Substitutions in a minibinder against Planctomicrobium piriforme thioredoxin

The target was thioredoxin from Planctomicrobium piriforme.

Target sequence: MPPKWRPSTPPVTTKTMAEILRFNSALFVHFWADWDGNDPVLDRTIQQLMPEFEWRVRFFSCETDNKENWELLQRLNLKTVSSTSVLFLPNRHPRVIFGCQPLGVLSEELKRCLAGQISIESENRKTFSRELNIPLDWLTRPI

Starting minibinder: DDDDDDEKDESKMWFYFLRFRSFMEKIRDAKRNGKGGHSKESIRKIKRRMADTLVEFIRFLRSRQ

All structures and binding changes described here were computed predictions, not measurements.

The first round paired E7K with R49W, and the predicted verdict was a badly impaired binder. In the starting design, which served as the baseline, Glu7 on helix 1 only grazed target Ile143, while Arg49 on helix 2 lay against target Trp35 and formed a salt bridge with target Asp65. The variant could not be placed reliably. A bulky tryptophan may have crowded Trp35, but neither substitution was tested alone.

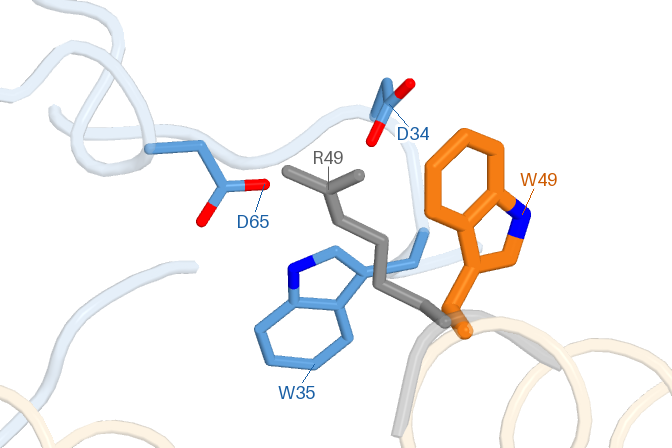
R49W laid onto the earlier pose, with the old side chain gray, the new one orange, and target Asp34, Trp35 and Asp65 blue. The close-ups each come from a single predicted structure, whose polar contacts are dashed; the discussion ignores those that don't recur across predictions.

S22D left the binder's predicted hold looser than the baseline's. Binder Ser22, on helix 1, had brushed target Trp35 and Val81, and with aspartate there the pose became uncertain. A charge beside these nonpolar side chains was probably costly to remove from water.

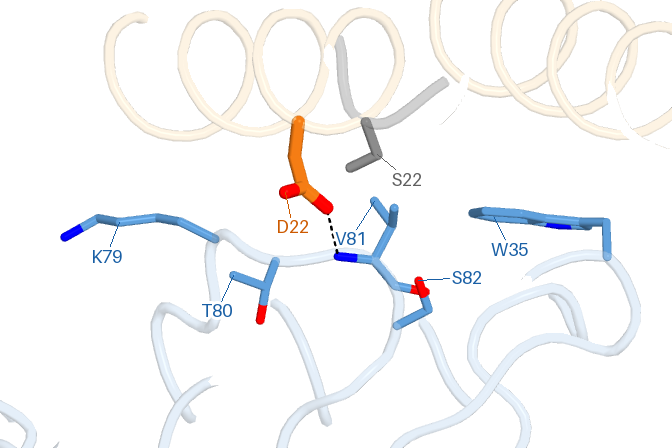
S22D near target Trp35, Lys79 and Val81.

In terms of binding, S11M with R49A was predicted to be superior to the baseline. On helix 1, Ser11's hydrogen bond to target Gln74 gave way to methionine packing against the same residue. Binder Ala49 still touched target Trp35 but gave up the salt bridge to Asp65. Binder Phe15 and Arg19 gained contact with target Gln74 and Trp70, respectively, while binder Trp14 left target Leu73 and Gln74. The new packing may have outweighed the losses, though neither substitution could be credited alone. Both were carried forward as the new baseline.

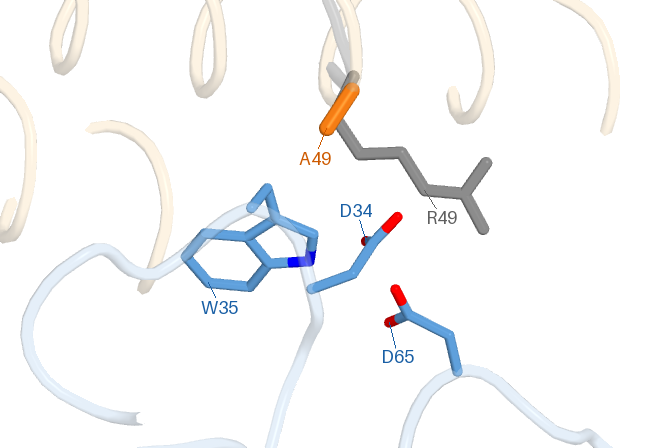
R49A beside target Asp34, Trp35 and Asp65.

The next round evaluated Y16V with S22W, and this binder was modelled to bind far more weakly. Tyr16, on helix 1, had hydrogen-bonded to target Lys67 and rested on target Trp70. No dependable pose emerged for the variant. Valine could not supply that hydrogen bond, and tryptophan may have been too large for the serine's place, so either could have been responsible.

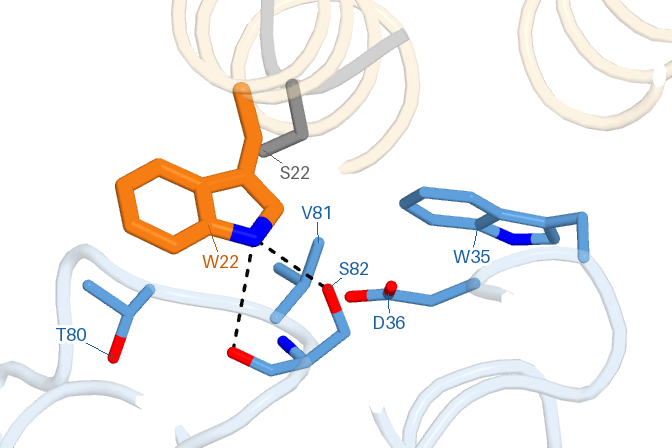
S22W among target Trp35, Asp36 and Val81.

For A30F, predicted affinity was lower than the baseline's. Neither side chain made lasting contact with the target from this helix 1 position, yet the pose shifted. Binder Trp14 gained target Trp70, Leu73 and Gln74, while binder Met11 and Phe15 lost Gln74 and binder Tyr16 lost Trp70. The contacts did not explain why the binder moved.

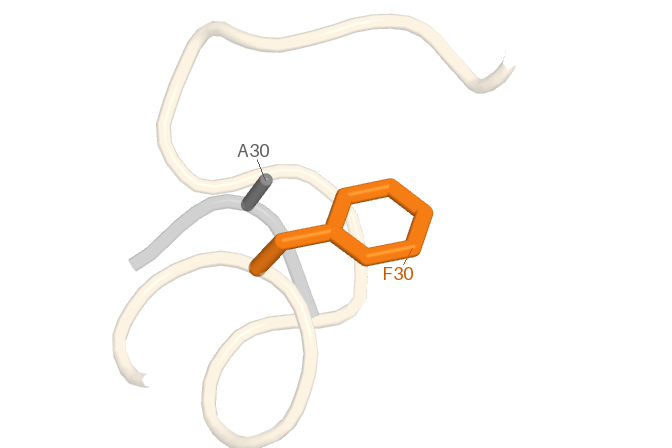
A30F with the old binder laid onto the new pose and no target residue near enough to draw.

For M11F with A49K, the computed verdict was an impaired binder. Binder Phe11 spread across target Trp70, Leu73 and Gln74, where methionine had reached only Gln74. Binder Lys49 kept the contact with target Trp35 and added salt bridges to Asp34 and Asp65. Elsewhere, binder Phe15 exchanged target Gln74 for Val81, binder Leu18 lost Val81, and binder Arg21 lost its hydrogen bond to the backbone of target Lys79. The local gains apparently did not repay the disturbance along helix 1.

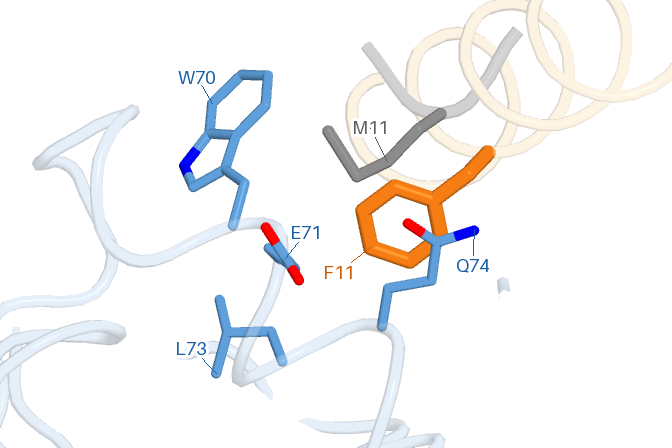
M11F against target Trp70, Leu73 and Gln74.

M11F with R19N left the modelled hold much looser. In the baseline, Met11 touched target Gln74, and Arg19, on helix 1, lay against target Trp70 while forming a salt bridge with target Asp65. The variant had no trustworthy placement. Short, neutral asparagine was a likely cause, although this round did not isolate it.

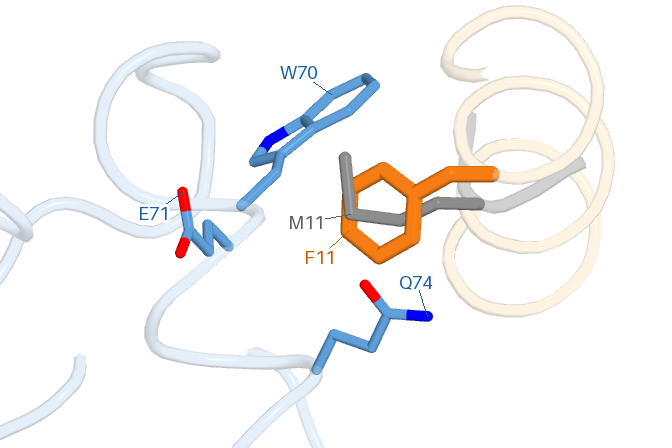
M11F near target Trp70, Glu71 and Gln74.

As a binder, the F23M variant was expected to be inferior to the baseline. Methionine at this helix 1 position still met target Trp35, as Phe23 had, but binder Lys26 lost its packing there. A flexible chain probably matched the flat indole less well than an aromatic ring did.

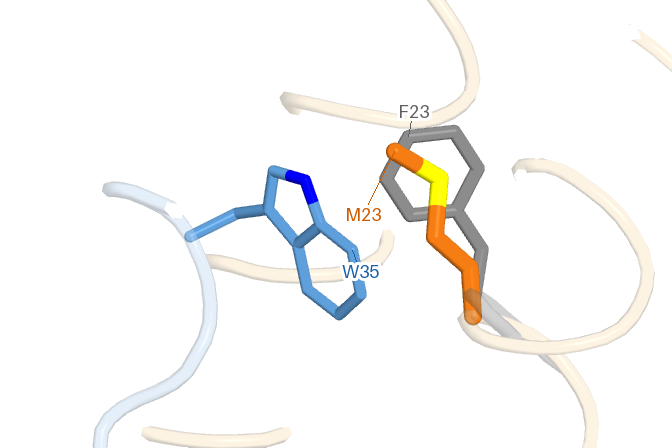
F23M beside target Trp35.

When K26Q was evaluated, the binder was predicted to bind far more weakly. Lys26, on helix 1, had lain against target Trp35 and Asp36, with a salt bridge to Asp36 and a hydrogen bond to target Ser83. With glutamine, no convincing pose was found. Because glutamine can still donate hydrogen bonds, the result suggested that lysine's charge and reach mattered.

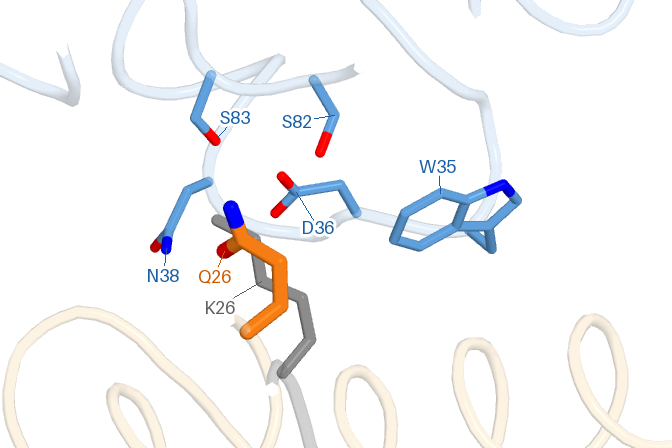
K26Q among target Trp35, Asp36 and Ser83.

The F23L variant had lower computed affinity than the baseline. Leucine kept the contact with target Trp35. Further along the helix, binder Met11 gained target Glu71 and binder Trp14 gained target Leu73 and Gln74, but binder Phe15 lost Gln74 and binder Arg19 lost target Trp70. As with methionine, hydrophobicity alone seemed unable to replace the ring.

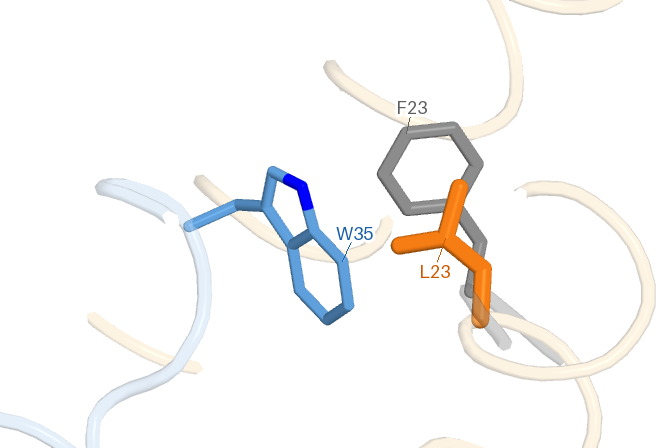
F23L beside target Trp35.

The predicted verdict on F15M was an impaired binder. Phe15, on helix 1, had touched target Trp70, Leu73 and Gln74. Methionine retained only Trp70, and the binder adopted a different pose. The more flexible side chain may have anchored the helix less firmly.

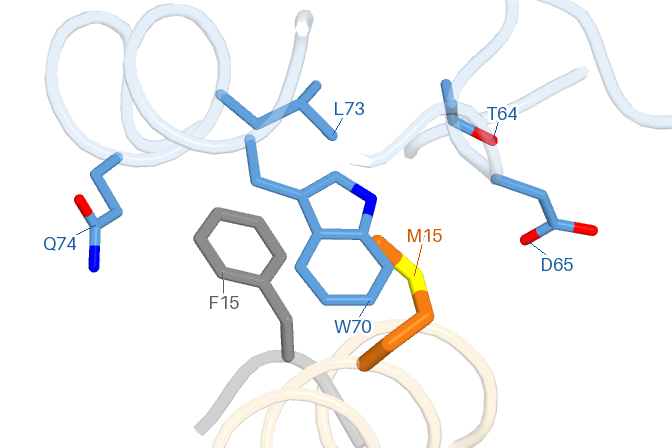
F15M near target Trp70, Leu73 and Gln74.

R19V left the expected hold far looser than the baseline's. Binder Arg19 had engaged both Asp65 and Trp70 of the target, and with valine the complex could not be modelled with confidence. A short hydrocarbon branch offered no charge for the aspartate and probably too little reach for the tryptophan.

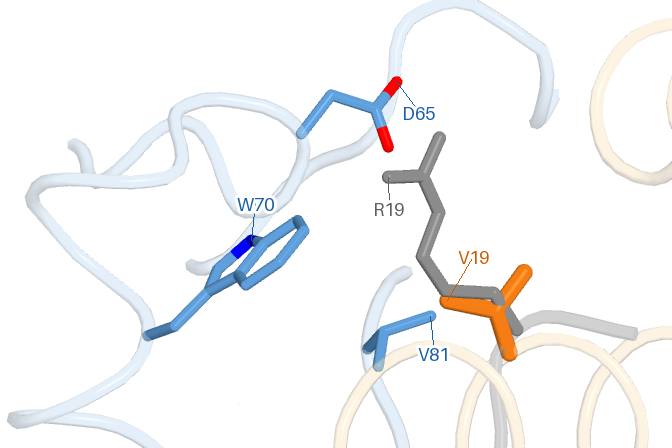
R19V with target Asp65, Trp70 and Val81.

In predicted binding, R19Q made the design far inferior to the baseline. Binder Gln19 hydrogen-bonded to target Asp65, but lost arginine's salt bridge and its packing against target Asp65 and Trp70. A neutral polar contact was apparently a poor replacement for a long, positively charged side chain.

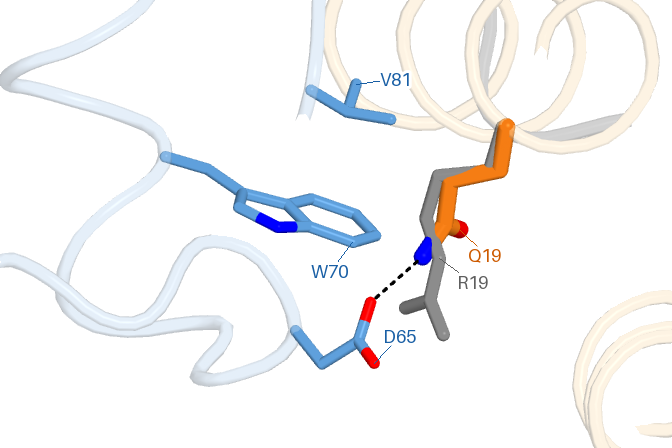
R19Q with target Asp65, Trp70 and Val81.

R19Y and F23Q were evaluated together, and the binder was computed to bind much more weakly. The pair removed both the arginine that engaged target Asp65 and Trp70 and the ring that met target Trp35, leaving the pose unresolved. Their shares could not be separated, but each position had already been sensitive on its own.

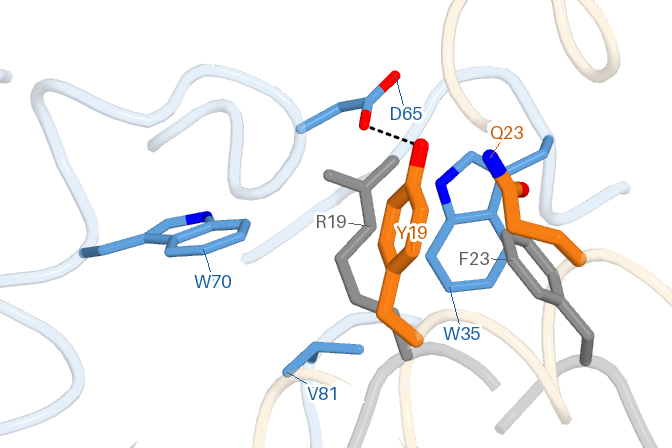
R19Y and F23Q with target Trp35, Asp65, Trp70 and Val81.

For F15Y with L18R, predicted affinity was far lower. Binder Phe15 had sat against target Trp70, Leu73 and Gln74, and Leu18, a helical turn away, against target Lys79 and Val81. The variant found no reliable placement. The added hydroxyl may have been hard to bury, or the arginine may have been repelled by Lys79.

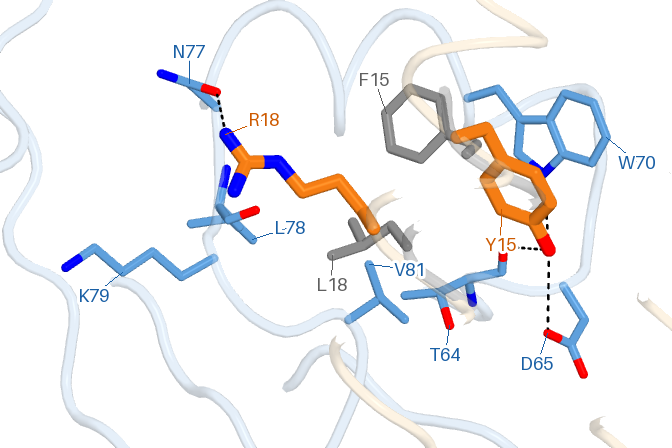
F15Y and L18R near target Trp70, Lys79 and Val81.

For F15I, the predicted verdict was a greatly improved binder. Binder Ile15 kept the packing against target Trp70 and Leu73 and gave up Gln74. Binder Arg19 now also reached target Val81, and Lys45, on helix 2, gained packing and a salt bridge with target Asp34. Smaller than phenylalanine and stiffer than methionine, isoleucine may have let both helices settle more snugly. It was kept in the baseline.

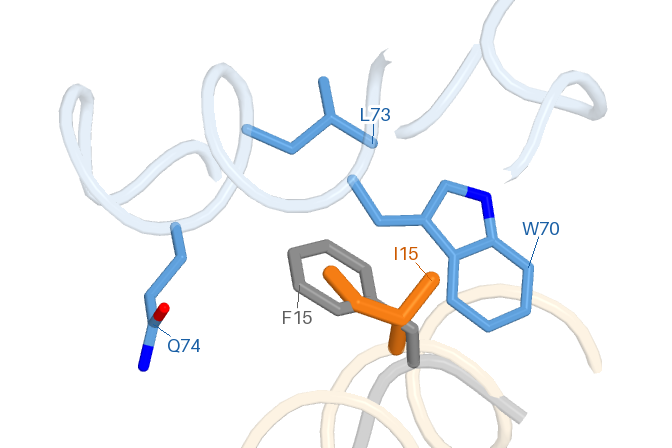
F15I beside target Trp70, Leu73 and Gln74.

The best design overall carried S11M, F15I and R49A. It was predicted to bind far better than the starting design, and its interface was modelled with confidence.

Final sequence: DDDDDDEKDEMKMWIYFLRFRSFMEKIRDAKRNGKGGHSKESIRKIKRAMADTLVEFIRFLRSRQ

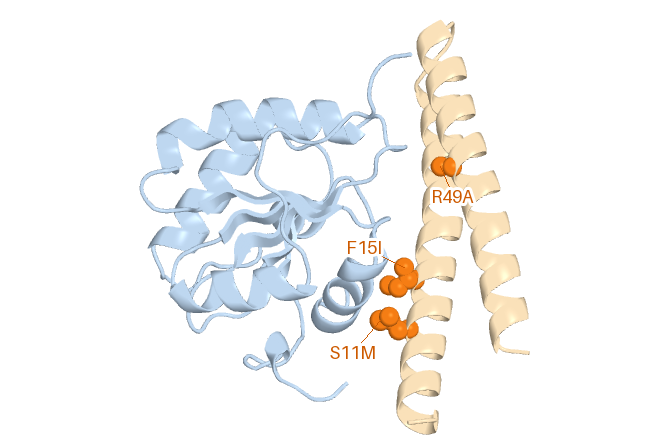
The whole final complex, with the target pale blue, the binder pale orange, and side chains that differ from the start as orange spheres.

Taken together, the predictions favored nonpolar packing around the target's Trp35 and Trp70, supported by long, positive side chains at nearby aspartates. Binder Arg19 opposite target Asp65 and binder Lys26 opposite target Asp36 were the clearest requirements, since every neutral replacement tried was very costly. Shape also mattered: binder position 15 did best with isoleucine, and position 23 preferred phenylalanine to methionine or leucine. Binder Met11 and Ala49 were favored as a pair. Binder Tyr16, Leu18, Arg21 and Lys45 also lined the interface, but were never tested individually. The predictions argued against aspartate and possibly bulk at binder position 22, against phenylalanine at position 30, and against assuming that extra contacts at one site would improve the whole interface.